Edits to a minibinder against the endoribonuclease YbeY

A phenylalanine on a loop of YbeY marks the site studied here, which extends to a short neighbouring strand and a second, acidic loop. The target comes from unclassified Gammaproteobacteria, and the binder has 82 residues. All structures and binding effects below are predicted by a model, and none is an experimental finding.

Target sequence: MLLDIIWYKALSKLTKKNLKIMKIELINNHFKKIPEPFKKSEVVKLVDRVLEKIDYKNLENKQINIKYTSEEEMKMLNEKFYKKQGVTNVLAFSNFLEFAEEEEQLIGEIAICIKEIEREAKLYKKKLETRLKHMIVHGVLHLLGFDHKKKSEQIEMEKLENDIISSCLNEAPY

Starting binder: MDEVVIEVDGRRIRLRLKKSSERRLNFMYVGDKPLGKLSPEVKDEIEERVAEELSKEYEVIDMSLIGKPRLIVFVKVRRKER

Modelled complex:
Amino acid sequence: MLLDIIWYKALSKLTKKNLKIMKIELINNHFKKIPEPFKKSEVVKLVDRVLEKIDYKNLENKQINIKYTSEEEMKMLNEKFYKKQGVTNVLAFSNFLEFAEEEEQLIGEIAICIKEIEREAKLYKKKLETRLKHMIVHGVLHLLGFDHKKKSEQIEMEKLENDIISSCLNEAPY
Amino acid sequence: MDEVVIEVDGRRIRLRLKKSSERRLNFMYVGDKPLGKLSPEVKDEIEERVAEELSKEYEVIDMSLIGKPRLIVFVKVRRKER
């Protein structure tokens, strides 16, 4: 009985994999130890849930890069590309709509500053896992063309984020 | 070209160009009525109809779509050369 349950779950993942899934490249040049929710296997699961929730088609040969930055690198990226001073928790760089043709399979890149997320979780006495997963979901949705410049788009995006996070963590991120 | 109007599964679908570059077009469904869940067959027909409309000006290289909460169609194109 237990083996049957395990086999059924494995079969479900294999069945979905027959459609080829989006590649996730996790880049970590700065950290020897990464909290469990930040590990590649957990991030891939979360991204898969996002893609399923938005009913995304044509995943073949598409890739998203997620980079865990140092605080110094994040500060530099924030200033150079977003014209804002200081460290932030997440930045998204979409290649999907505007960028170099030779990287046409790369949807975009997400820069995440783990130190800033950890600092914020301690400061506000919030769960680290919830905050991290919310930032990843938010970044992926931005890469895929969701925008929150208009109020209606913000409402749609926040509702989608809530649905995804609540199903994963049994917590309310907004 | 500011929008593409197609008919799929008995429904008229109006897609407005939201973002574009020399090589990429992003269209979004702008109807007030939700499209609901789109079957794989309906998604294929959407791609076919969008490609047909765009073929008047472009060579369509690749297409992707997001079905929820709102239909978004991403198209990679190349100018037709003559």

Each mutant is made from, and compared with, the best design so far, called the baseline. Edits are always in the binder.

(1) R23K replaces a loop arginine resting on target E101, and I66Q replaces a strand 4 isoleucine lying against target I54, Y56, L144 and F146. Modeled together, they appear to impair binding. The mutant has no reliable docked position. A polar amide probably suits this hydrophobic patch poorly, although the two edits are not separated.

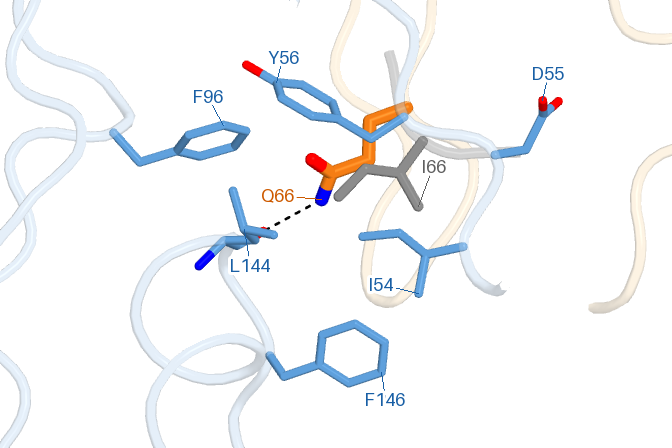
I66Q near target I54, Y56, L144 and F146, with the old side chain gray, the new one orange and target residues blue. In every panel, a dashed line is a polar contact in that particular model; some don't hold up in repeat predictions, and the text doesn't count them.

(2) L65A shortens a strand 4 leucine that lies against target K57 and shares a backbone hydrogen bond with it. Put simply, the edit is predicted to make the binder stick less tightly. The model cannot place the mutant with confidence. Alanine can still make the backbone bond, so the likely loss is the leucine side chain, which may cover the lysine's hydrocarbon stem or support the binder's own fold.

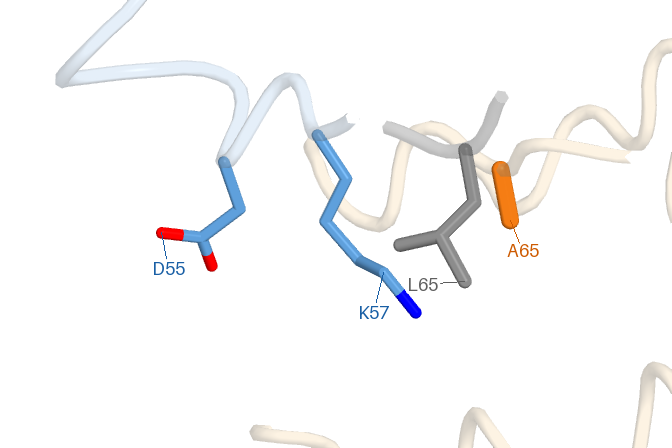
L65A beside target D55 and K57.

(3) S64K lengthens a strand 4 serine that sits against target Y56. Following this edit, the complex shows weaker predicted binding, and its arrangement is uncertain. A long, positive side chain may be hard to fit where the two chains run so close, near target K57 and K62.

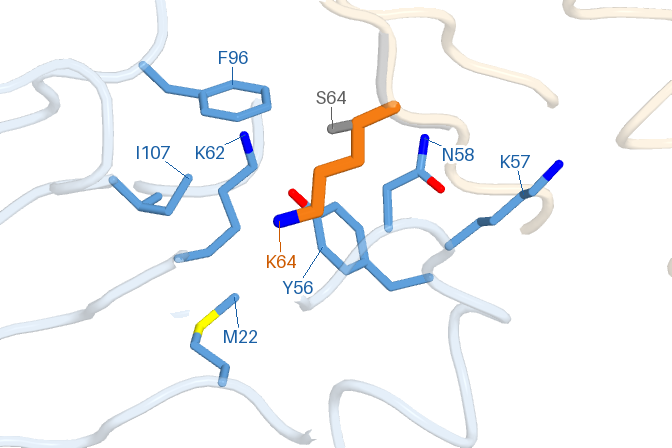
S64K laid onto the baseline pose, near target Y56, K57, N58 and K62.

(4) I66Q is paired with F74R. Binder I66 contacts target I54, Y56, L144 and F146, while F74, on strand 5, contacts target F96, L144 and G145. The modeled pair appears to impair binding, and no dependable pose emerges. Both edits put polar groups against a largely nonpolar surface, and either could be responsible.

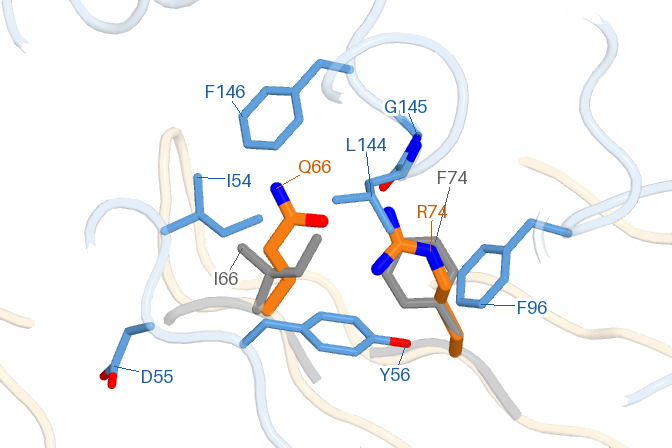
I66Q and F74R laid onto the baseline pose, near target I54, Y56, F96, L144 and F146.

(5) R24Y replaces a strand 3 arginine that hydrogen-bonds to the backbone of target N95 and F96 and lies along F96 and L97. K76L removes a strand 5 salt bridge to target E104. The binder is expected to stick less tightly with these edits. No new contacts can be assigned, but giving up both positive charges beside an acidic loop is a plausible cause.

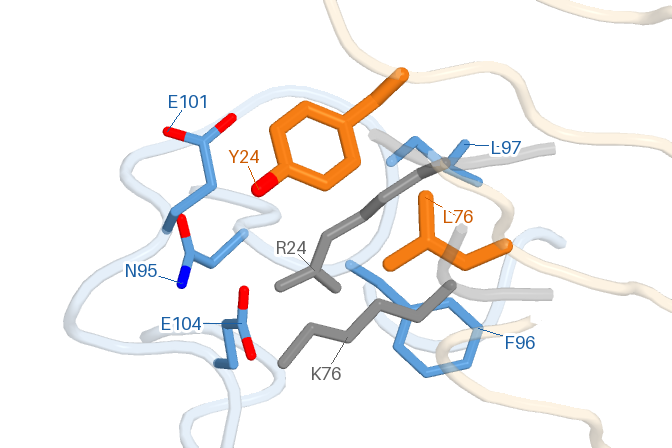
R24Y and K76L laid onto the baseline pose, near target N95, F96, L97 and E104.

(6) R70L and K76E replace a loop arginine paired with target E156 and the lysine paired with target E104. After these edits, computed binding is impaired and the binder's position is unresolved. A glutamate at 76 would be expected to repel E104, so the result says little about position 70 alone.

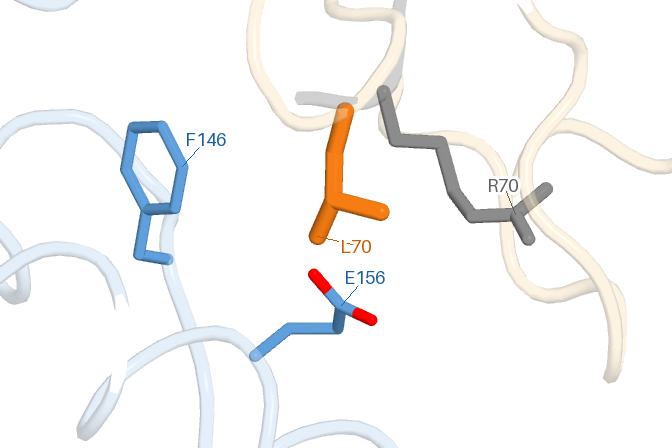
R70L near target F146 and E156.

(7) F74R, alone this time, replaces the ring that lies on target F96, L144 and G145. In the model it appears to impair binding, leaving no trustworthy pose. Arginine is probably too long and too strongly charged for this spot. This edit could by itself account for the direction of mutant 4.

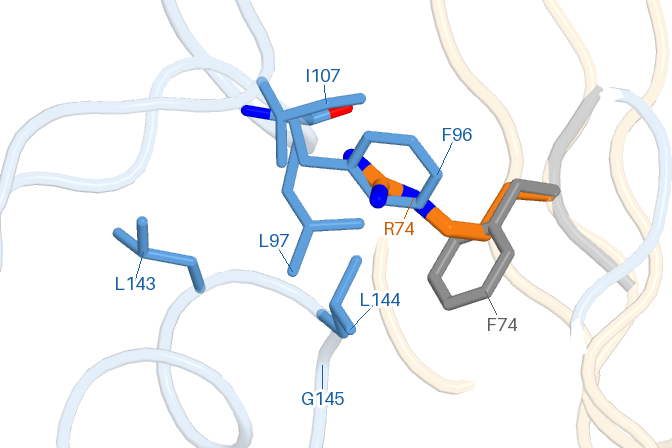
F74R laid onto the baseline pose, near target F96, L144 and G145.

(8) K43I replaces a helix 1 lysine that forms a salt bridge with target D55 and touches target K57. I66Y places an aromatic ring where isoleucine meets target I54, Y56, L144 and F146. Together they are predicted to loosen the binder's hold, and the docking is indeterminate. The lost charge pair, crowding by the tyrosine, or both may be the cause.

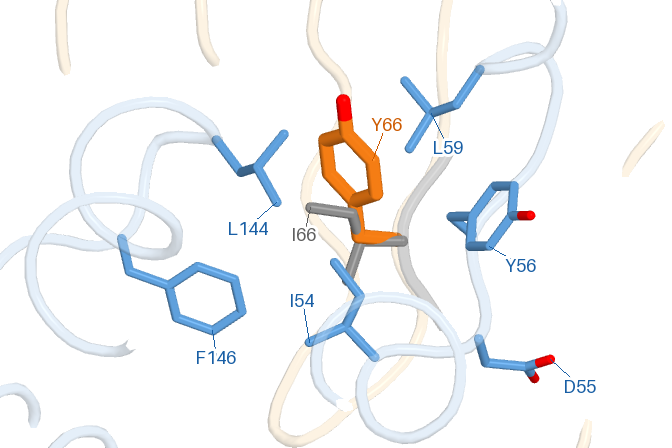
I66Y among target I54, Y56, L144 and F146.

(9) E47R reverses the charge of a helix 1 glutamate that forms a salt bridge with target K57 and a hydrogen bond with target N58. Following the edit, the complex shows impaired binding in the prediction. No pose is clear enough to inspect, but repulsion between the new arginine and K57 is a likely reason.

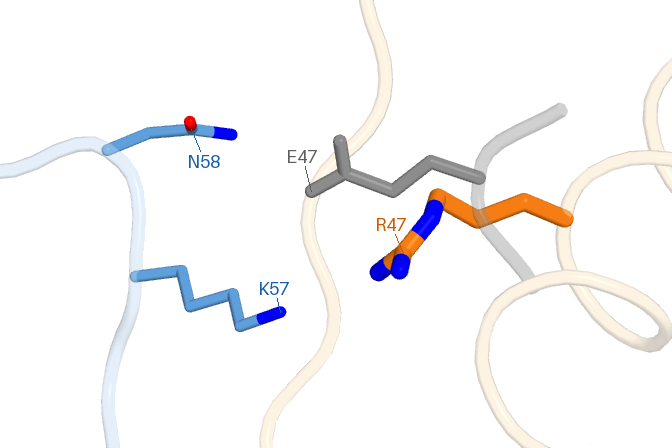
E47R facing target K57 and N58.

(10) M63I and S64D alter adjacent strand 4 residues, the first hydrogen-bonded through its backbone to target N58 and the second resting on target Y56. What is modeled here appears to weaken binding, with no settled placement. As in mutant 3, a charge at 64 may fit poorly, though the branched isoleucine could also contribute.

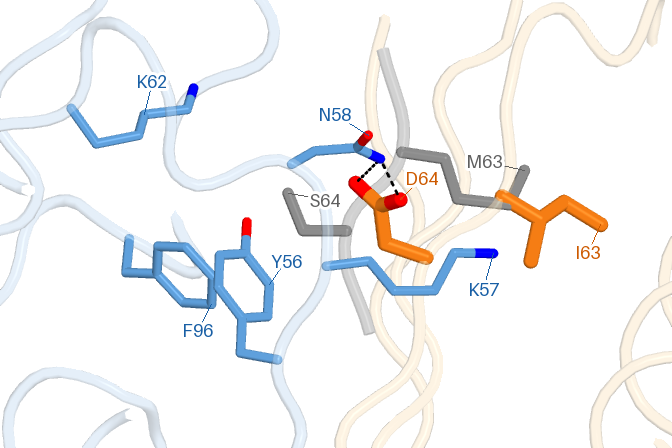
S64D and M63I near target Y56, K57 and N58.

(11) I66V trims the side chain facing target I54, Y56, L144 and F146, and F74H changes the ring facing target F96, L144 and G145. Put simply, the pair is predicted to make the binder stick more tightly, and this mutant becomes the baseline. The pose shifts. V66 keeps I54, Y56 and F146, while H74 touches L144 and hydrogen-bonds to its backbone. Binder K19 and N26 leave target L97, and binder K18 gains a salt bridge to target E153. Valine preserves branched, nonpolar packing, and histidine offers a hydrogen bond from a compact ring. Either may underlie the gain.

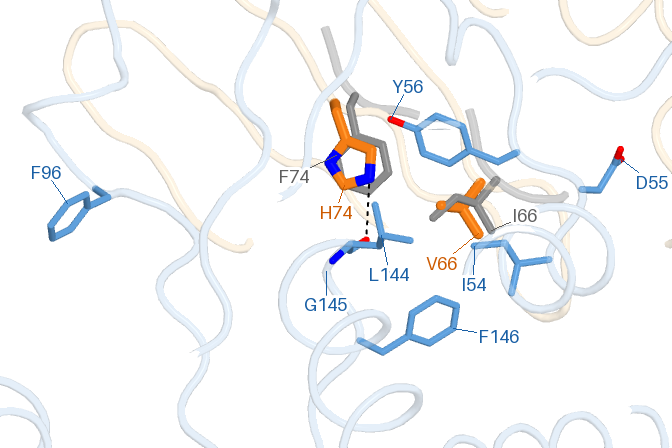
I66V and F74H near target I54, Y56, F96, L144 and F146.

(12) R23E reverses a loop charge that now pairs with target E101, and R24V shortens a strand 3 arginine that now only grazes target N95 and L106. With these edits, the complex shows severely impaired predicted binding and no credible pose. Repulsion from the target's acidic loop is a reasonable inference, though the share of each edit is unknown.

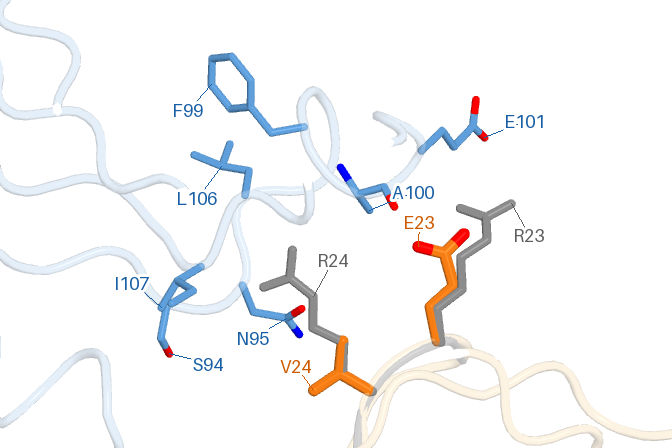
R24V and R23E laid onto the baseline pose, near target N95, E101 and L106.

(13) N26M replaces a strand 3 asparagine that has no persistent target contact in the baseline. This single edit appears to enhance modeled binding and is carried forward. M26 reaches target F96 and G145, probably because a longer, flexible, nonpolar side chain can cover a surface that asparagine leaves open. Elsewhere, binder L38, K43 and S64 gain hydrogen bonds to target D55, Y56 and N58, respectively, while the new salt bridge from binder K18 disappears.

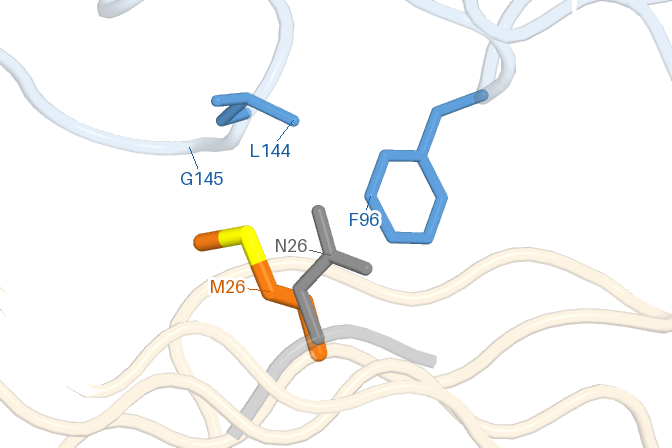
N26M near target F96, L144 and G145.

(14) L38P replaces a loop leucine whose backbone hydrogen-bonds to target D55. The binder is predicted to stick less tightly as a result. P38 only brushes D55, and binder K43 loses its bond to the backbone of target Y56. Proline has no amide hydrogen to donate and restricts the loop's shape, which may outweigh the few contacts gained elsewhere.

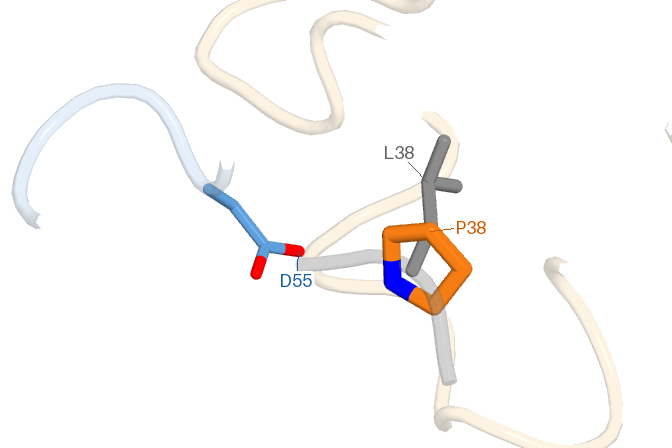
L38P beside target D55.

(15) K37N changes a loop lysine in marginal contact with target D55, and V66Q changes the valine now lying on target I54, L144 and F146. Following these edits, computed binding falls sharply. N37 remains marginal, whereas Q66 retains only I54. Lost hydrophobic packing at 66 is the likelier cause, consistent with mutants 1 and 4, although glutamine is never tested alone.

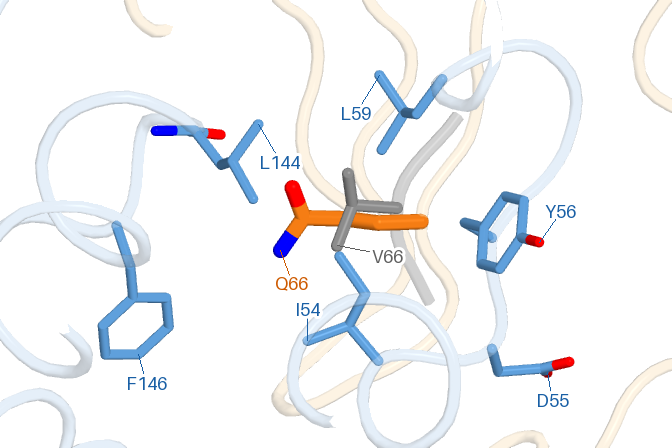
V66Q among target I54, Y56, L144 and F146.

(16) M28R replaces a strand 3 methionine that skims target G145, F146 and E153, and R70G removes the loop side chain paired with target E156. The modeled combination appears to enhance binding and becomes the baseline. R28 hydrogen-bonds to the backbone of G145 and forms salt bridges with target D147 and E153, while G70 makes no lasting contact. Binder V66 trades target I54 for L59, and binder G67 loses its backbone bond to I54. A positive charge may meet this acidic patch better from 28 than from 70, but glycine could also help by relaxing the loop.

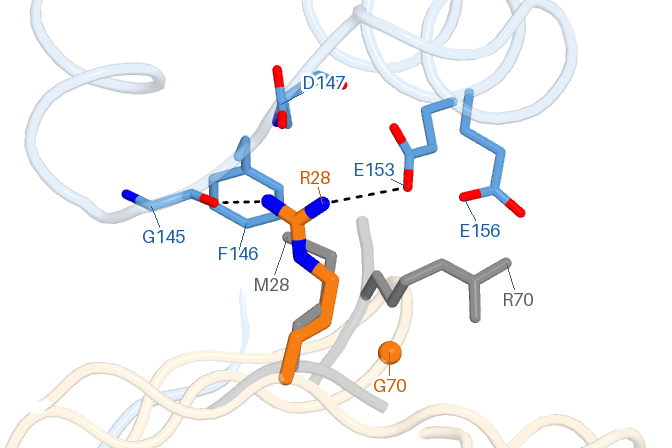
M28R and R70G near target G145, D147, E153 and E156.

(17) R28E reverses the charge that engages target G145, D147 and E153, and H74R replaces the histidine bonded to the backbone of target L144. In short, the binder is expected to stick far less tightly. E28 sits close to the like-charged E153, and R74 bonds to the backbone of target L143 instead. Binder S64, L65 and V66 also lose contacts along target K57 to L59. Repulsion at 28 probably matters, and mutant 7 suggests that arginine at 74 adds to the cost.

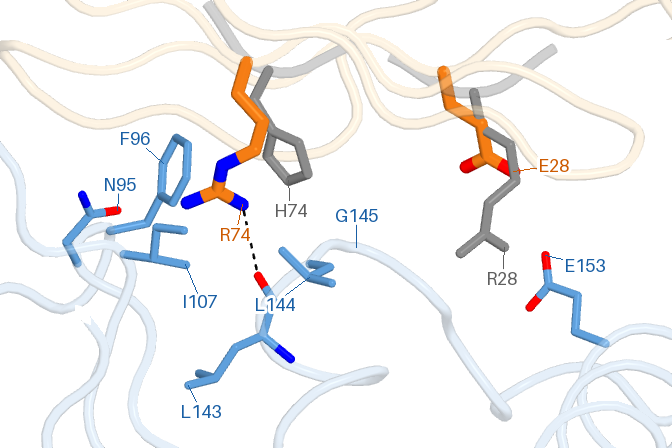
H74R and R28E near target L143, L144, G145 and E153.

(18) E47L replaces the helix 1 glutamate bonded to target K57 and N58, and E48I replaces its neighbour, which has no regular target contact. Following these edits, the complex shows improved predicted binding, and both are kept. The pose shifts, with L47 lying against target K57 and L59 and I48 still making no steady contact. Binder R28 gives up target D147 and gains E156, and binder M26 regains target G145. Nonpolar packing at 47 seems able to replace the salt bridge, though the contacts do not explain any part played by I48.

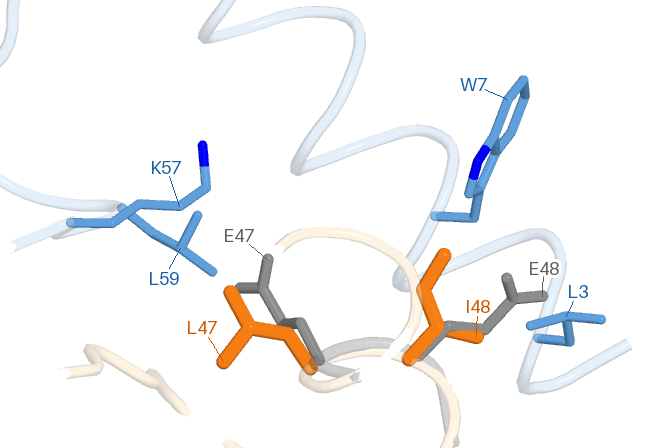
E47L and E48I, with the previous binder laid onto the new pose, near target K57 and L59.

Mutant 18 is the best design overall. It carries N26M, M28R, E47L, E48I, I66V, R70G and F74H, its predicted binding is far better than that of the start, and its interface is modeled with confidence.

Final binder: MDEVVIEVDGRRIRLRLKKSSERRLMFRYVGDKPLGKLSPEVKDEILIRVAEELSKEYEVIDMSLVGKPGLIVHVKVRRKER

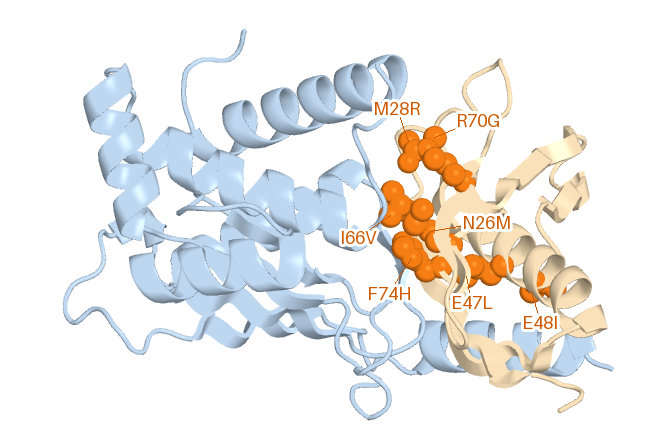
The final complex, with the target pale blue, the binder pale orange and side chains that differ from the start as orange spheres.

The predictions favor a binder whose residues 63 to 68 form backbone hydrogen bonds along target I54 to L59. On this stretch they favor a small, uncharged residue at 64, leucine at 65, and a compact, branched, nonpolar residue at 66 against target I54 and F146. The neighbouring surface at target F96, L144 and G145 suits methionine at binder position 26 and a ring at 74, with histidine adding a hydrogen bond to the target backbone.

Around this core, the model favors positive side chains facing target acids: binder R28 near E153 and E156, K43 at D55, K76 at E104, and R23 toward the loop bearing E101. Binder R24 also stays, bonded to the backbone of target N95. These preferences are less certain because they come from paired edits. Target K57 pairs with binder D44 and accepts leucine at 47, and the best design does without the salt bridge from 70.

The predictions disfavor lysine at 64, alanine at 65, arginine at 47 or 74, and proline at 38. On the evidence of paired edits, they also argue against glutamine or tyrosine at 66, aspartate at 64, and glutamate at 23, 28 or 76.